# Residue replacements in a minibinder against a phosphotransferase EIIA protein

The target was an EIIA 2 component of the phosphoenolpyruvate-dependent sugar phosphotransferase system of Bacilli, possibly one domain of a longer protein.

Target sequence: MVNVIDKNLVVLDLDAKSKEEVFNRLADILDKDGRLNDKEEYIENVKAREATATTGIGFGIAIPHGKTDAVKDVSVIIGRLKQPVDWNSMDGKPVKMIFQIAVPESSKGDDHLRLLSELSRKLIHEEFREAMFQANSVNEVLNLLGNSLEKKETVEDF

Starting minibinder, 65 residues: EPSLLIVQDNGDGTYDVSGMGTMKIEELEKYLKKIAKKNPKLKKFVKKALKQLKKRPDFIAIPIQ

The two are predicted to dock like this:
């Protein structure tokens, strides 16, 4: 089973200057990590979802996402932006950190909802957001997430 | 205390609202209007959320601080 996130899917110094550049850059990384069947189709799926309603949830964070068979494996990629990027966020502030989700349309119907729910449970808390903004390494980011994004079969969470 | 409400569409006519359980769309809209009335600083955020809910997104976030 492929993990939802690995060390190649954390980018701590993403130099992107627009929402569309973020989508392109993170999709390229997902594709190089073997996560996509069709990079361009995935990007268009993410853009279409973003056009429905902003995924900029506030406090400098966005959760762009796509559900399409252009995705091979359920994945999350994290990008911390070198500079803030406008996202038309719910609180009117620019985005500094991205949790981008990729889910195959053929996957079981709750992976999409599960990932949004697990990320939301963490992101509503200031302590978690501050820890993510202050993280100094990819391993620190992965440790903060622990196994929270993985499907649970009686796995203990610490 | 949470600083956001996260609202997710369950696909069955209900929405999962972080920290508050599940609501139908009508209950959610009534609740959002109530919090905007109690806290005028949130009125702009609620107005944006109500507008976006009409497009039936899979989730939206509403700042509540």

The site on the target combined helical residues, including R49 and a stretch from H112 to I124, with H65 on a strand and loops bearing I57, F59 and N88 to D91. All structures and outcomes described here were predicted computationally, and none was measured experimentally. Each trial made replacements in the template, the best design up to that point, and was judged against it.

## Trial 1: A49I

Carrying A49I, the binder was predicted to be severely impaired in binding. Its A49, in the second helix, had only grazed target M90, and the variant could not be placed reliably. The branched isoleucine may have been too bulky for this position.

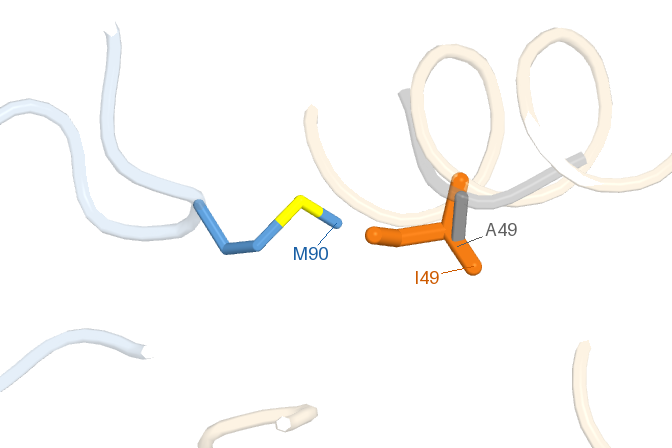
A49I overlaid on the template's pose near target M90, with the old side chain gray, the new orange and target residues blue. Only one of the repeated predictions is pictured each time, with dashes for its possible hydrogen bonds; the text counts only contacts that most of the models share.

## Trial 2: K48R and F59D

With K48R and F59D, the modelled binder gripped the target worse. Arginine preserved the lysine's contacts with target N88, S89 and M90. Aspartate gained a salt bridge to target R49 and a hydrogen bond to H65, but surrendered the phenylalanine's packing against target T55, I57, I63, H65 and L116. That loss was the likelier cause, although neither replacement was tested alone.

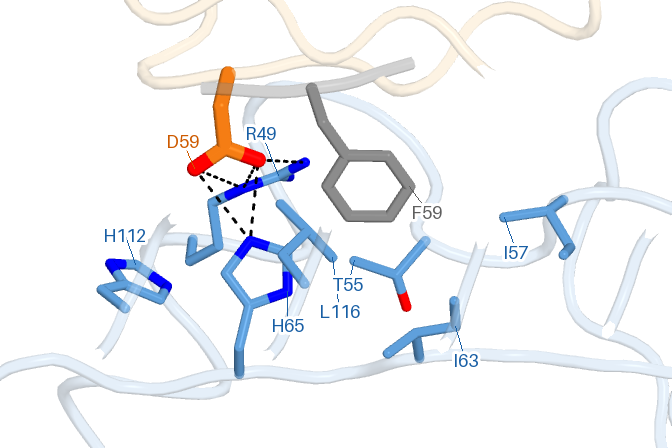
F59D among target R49, I57, I63, H65 and L116.

## Trial 3: L4W and P57Y

When L4W and P57Y were made, binding was expected to be far poorer. Binder L4 had rested against target I57 and F59, and binder P57 against target A53. No dependable complex emerged, so crowding by the larger rings remained only a possible explanation.

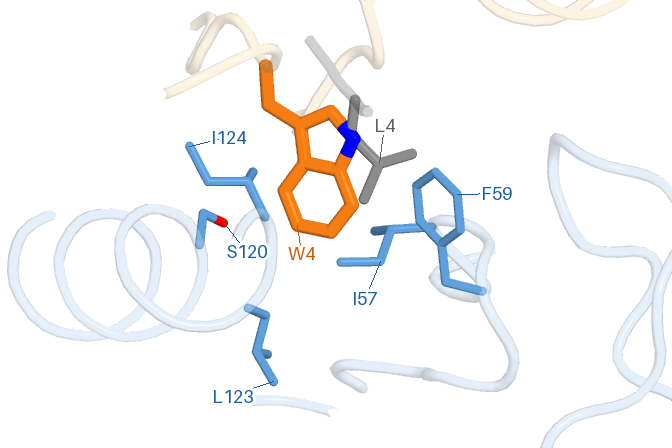
L4W near target I57, F59, L123 and I124.

## Trial 4: I6Y and D58Y

For I6Y with D58Y, the computed verdict on binding was strongly unfavorable. Binder I6 had packed against target S120 and I124, while binder D58 had formed a salt bridge with target R49 and hydrogen bonds with H65 and H112. Losing that charge may have mattered, but the variant's placement was too uncertain to tell.

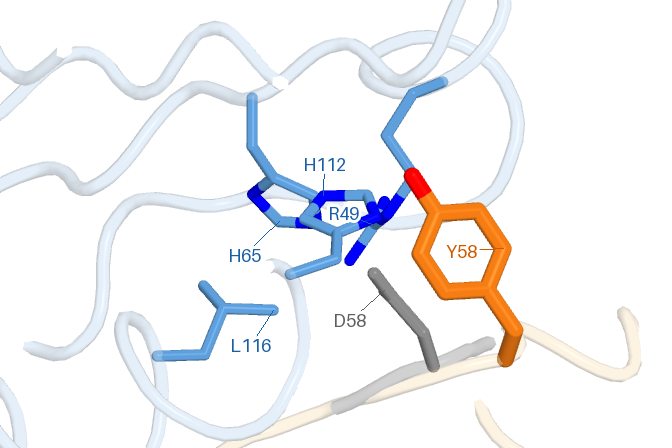
D58Y beside target R49, H65, H112 and L116.

## Trial 5: Q8F and K55N

Q8F and K55N moved predicted binding up, and this variant became the template. Phenylalanine gave up the glutamine's hydrogen bond to the backbone of target L113 but still lay against L116 and S117, a partly nonpolar surface that plausibly suited a ring. Asparagine kept the lysine's contact with target T52 and added a hydrogen bond to its backbone. Either could have supplied the gain.

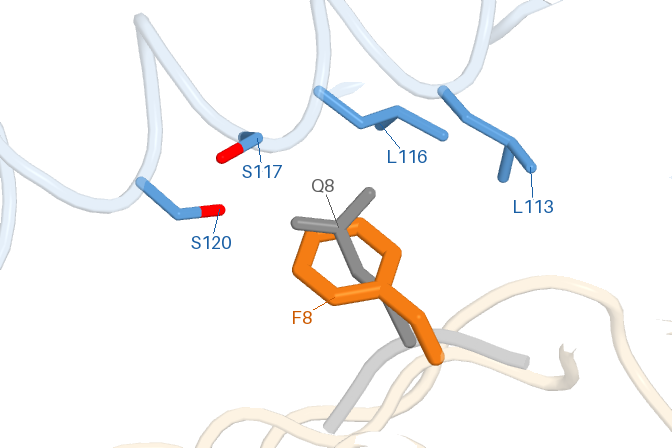
Q8F beside target L113, L116, S117 and S120.

## Trial 6: E1D and D9P

In the variant with E1D and D9P, predicted affinity decreased. Binder E1 had been near the like-charged target E126, whereas aspartate brushed target I124 and H125. Proline lost a marginal contact with target L113. These small changes explained little, although proline may have disturbed the binder's first strand.

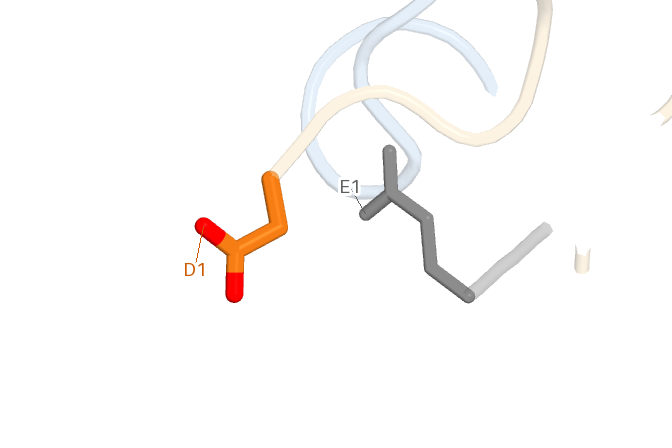
E1D, with the old binder overlaid on the new pose and no target residue near enough to draw.

## Trial 7: F8Y and N55S

Carrying F8Y and N55S, the binder was impaired in predicted binding. Tyrosine retained the ring's packing and added hydrogen bonds to target S120 and the backbone of L116 and S117. Serine still bonded to the backbone of target T52 but no longer packed against it. The added bonds may not have repaid the lost packing or the cost of removing water from a hydroxyl.

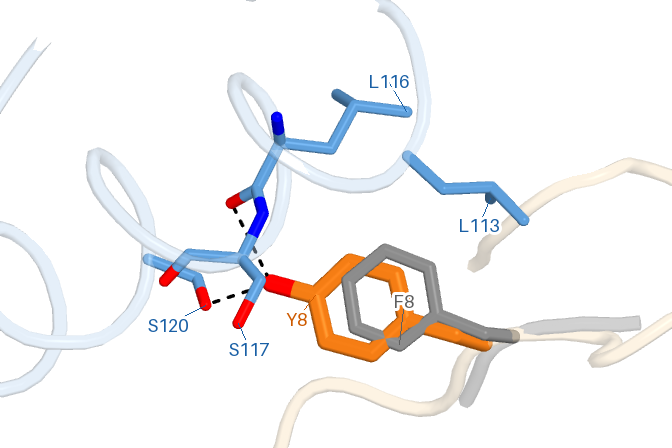
F8Y with target L113, L116, S117 and S120.

## Trial 8: D58N and P63I

With D58N and P63I, the modelled binder held the target far less well. Asparagine formed hydrogen bonds with target R49, H65 and H112 but, being neutral, lost the salt bridge to R49. Isoleucine kept the proline's contact with target D91 and lost that with M90. The result suggested a need for charge at binder position 58, without excluding harm from P63I.

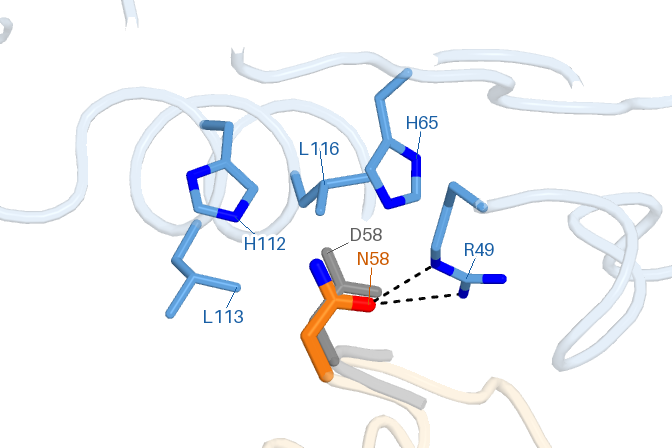
D58N among target R49, H65, H112 and L113.

## Trial 9: L4P and F8Y

When L4P and F8Y were made, binding was expected to be comparable, and the template was retained. Proline met target F59 and I124 as leucine had, and tyrosine met target L116 and S117 as phenylalanine had. This hinted that N55S had caused the decline in trial 7, although the tyrosine made no hydrogen bonds to the target here.

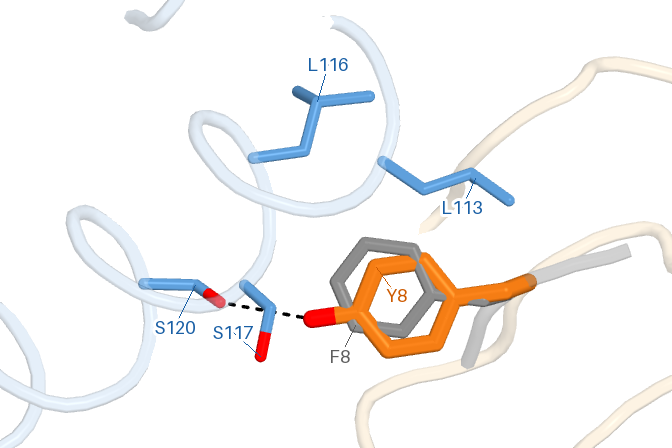
F8Y near target L113, L116, S117 and S120.

## Trial 10: A61M and P63Y

For A61M with P63Y, the binding prediction was strongly unfavorable. In the binder's fourth strand, A61 had sat against target I57, and P63 against target M90 and D91. The variant had no trustworthy bound arrangement, perhaps because these target loops left little room for larger side chains.

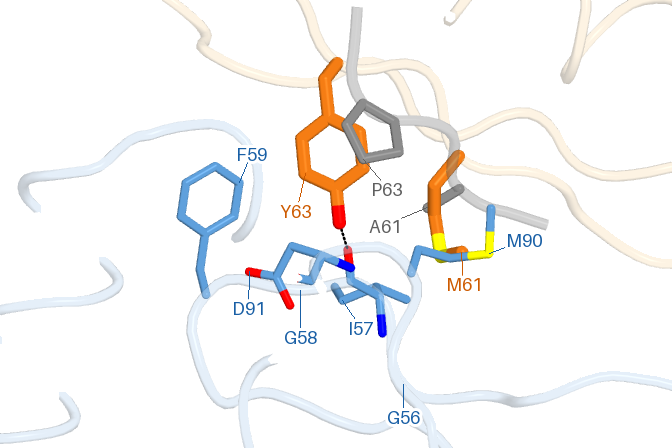
A61M and P63Y near target I57, G58, F59, M90 and D91.

## Trial 11: N55L and I60E

N55L and I60E sent predicted binding sharply down and left the binder's position uncertain. Leucine could not reproduce the asparagine side chain's hydrogen bond to the backbone of target T52, and glutamate put a charge where binder I60 had touched the nonpolar target M90. Either might have been responsible.

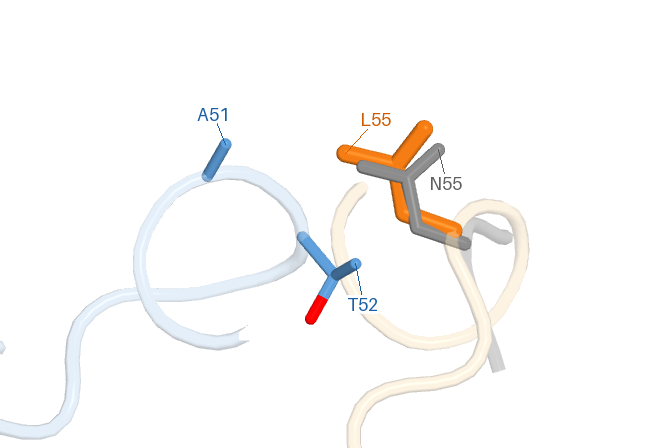
N55L overlaid on the template's pose beside target A51 and T52.

## Trial 12: S18R and F45I

In the variant with S18R and F45I, predicted affinity increased, and both were carried forward. Binder S18 had made no lasting contact, whereas arginine reached target S117 and S120 with hydrogen bonds and lay against R121 despite their like charges. Binder position 45 only skimmed target M90 and D91 before and after. The arginine's reach was thus the more apparent explanation, though it was not isolated.

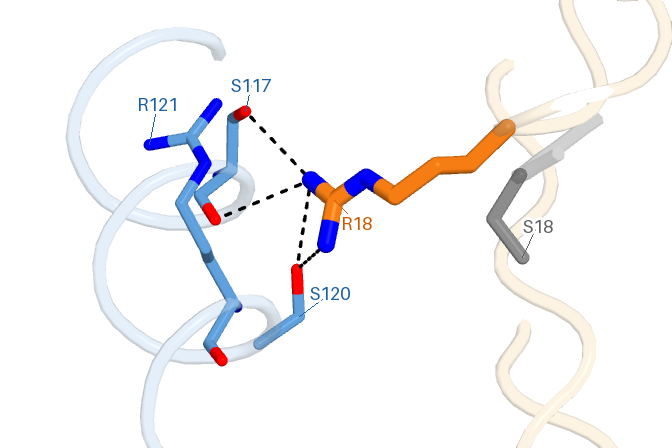
S18R beside target S117, S120 and R121.

## Trial 13: I62F

Carrying I62F, the binder was improved in predicted binding and became the template. Isoleucine, in the fourth strand, had scarcely reached target M90, but phenylalanine packed against it, while binder P63 shifted its contact from target M90 to G58. Aromatic rings pair well with methionine, which probably explained the benefit of this single replacement.

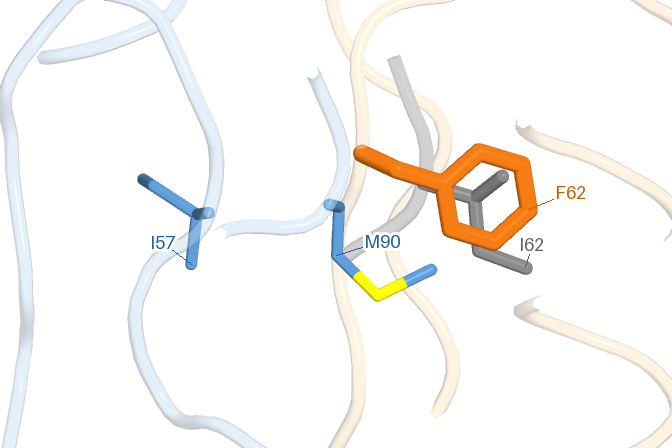
I62F beside target I57 and M90.

## Trial 14: M20E and K34E

With M20E and K34E, the modelled binder gripped the target about as well as before, and neither was kept. These positions, in the third strand and first helix, made no persistent target contact in either design, which presumably allowed them to accept negative charge.

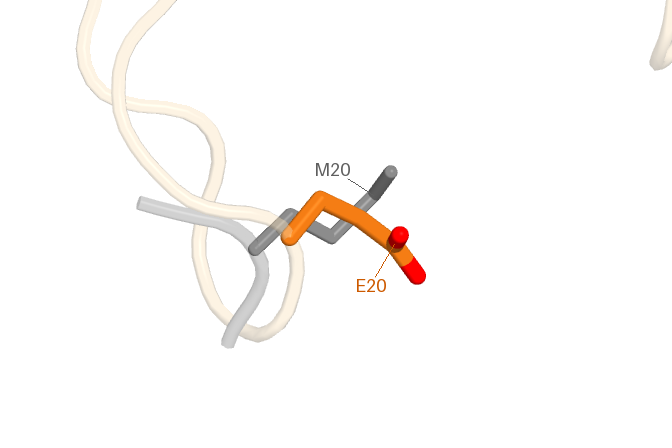
M20E, with no target residue near enough to draw.

## Trial 15: Q52K and D58P

When Q52K and D58P were made, binding was expected to be much poorer. Lysine traded the glutamine's contact with target A53 and hydrogen bond to the T54 backbone for contact with target M90. Proline touched target R49 but lost the salt bridge and the hydrogen bonds to H65 and H112. Both polar losses may have contributed.

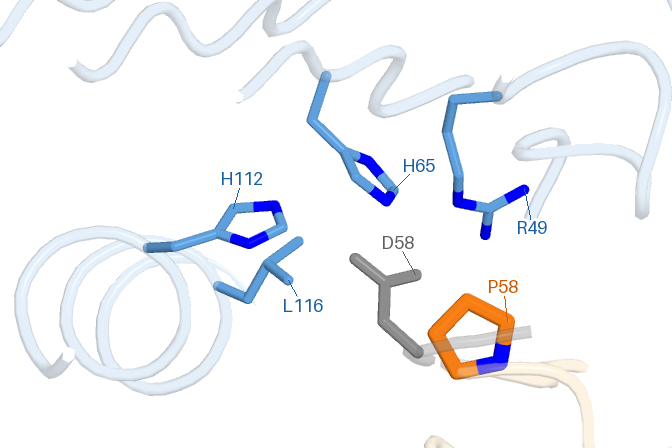
D58P near target R49, H65, H112 and L116.

## Trial 16: F59E

For F59E alone, the computed verdict on binding was strongly unfavorable. Glutamate gained a salt bridge to target R49 and a hydrogen bond to H65, and still touched L116, but lost the ring's packing against target I57 and I63. As with aspartate in trial 2, charge pairing apparently could not substitute for covering this hydrophobic patch.

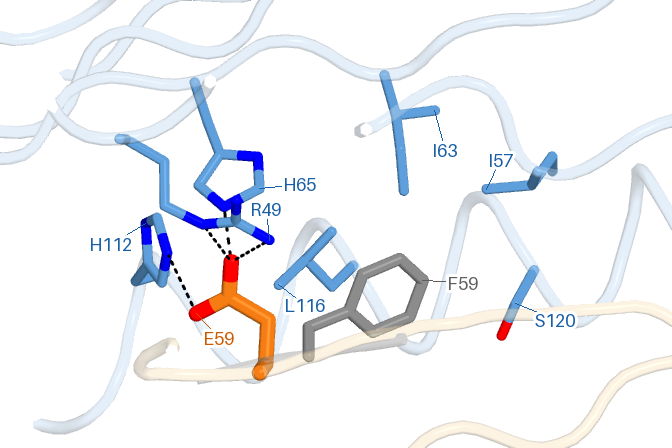
F59E among target R49, I57, I63, H65 and L116.

## Trial 17: I6A

In the I6A variant, predicted affinity roughly matched that of the template, which was retained. Isoleucine had packed against target S120 and I124, whereas alanine hardly reached S120. Binder F59 gained contact with target S120, perhaps compensating in part.

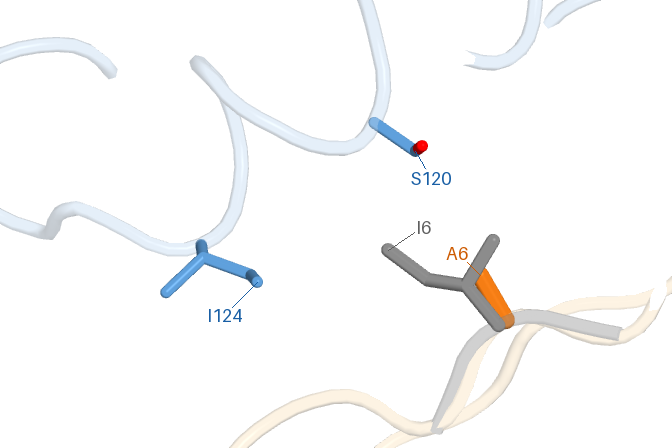
I6A beside target S120 and I124.

## The design carrying Q8F, S18R, F45I, K55N and I62F

The best design overall came from trial 13. It was predicted to bind far better than the starting design, with a confidently modelled interface.

Final sequence: EPSLLIVFDNGDGTYDVRGMGTMKIEELEKYLKKIAKKNPKLKKIVKKALKQLKNRPDFIAFPIQ

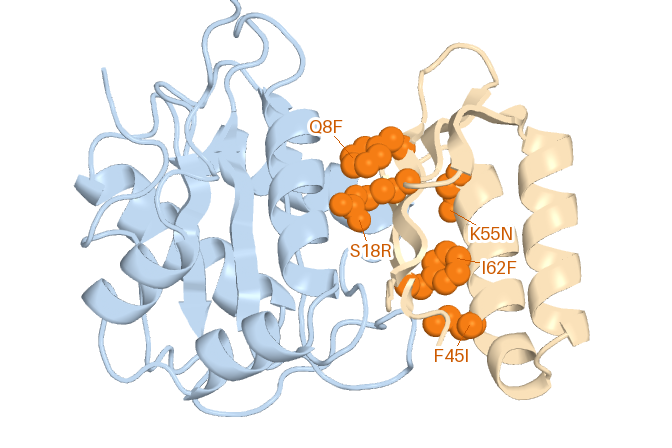
The final complex, with the target pale blue, the binder pale orange and side chains differing from the start as orange spheres.

The predictions favored an interface built on binder D58 and F59, an acid facing target R49, H65 and H112 next to a ring covering target I57, I63 and L116. Every variant lacking either fared worse, although only position 59 was tested alone. They also favored phenylalanine at binder position 62, against target M90. Paired replacements supported a ring at binder position 8 along target L113 to S117, asparagine at 55 for the target T52 backbone, and arginine at 18 with isoleucine at 45, although the arginine's hydrogen bonds were absent from the final model. Binder K48 and Q52 supplied hydrogen bonds to the target's loop backbones.

The predictions argued against an acid at binder position 59, isoleucine at 49 and, less certainly, loss of charge at 58 or added bulk at 61 and 63. Alanine at binder position 6 and glutamates at 20 and 34 were tolerated but brought no predicted gain.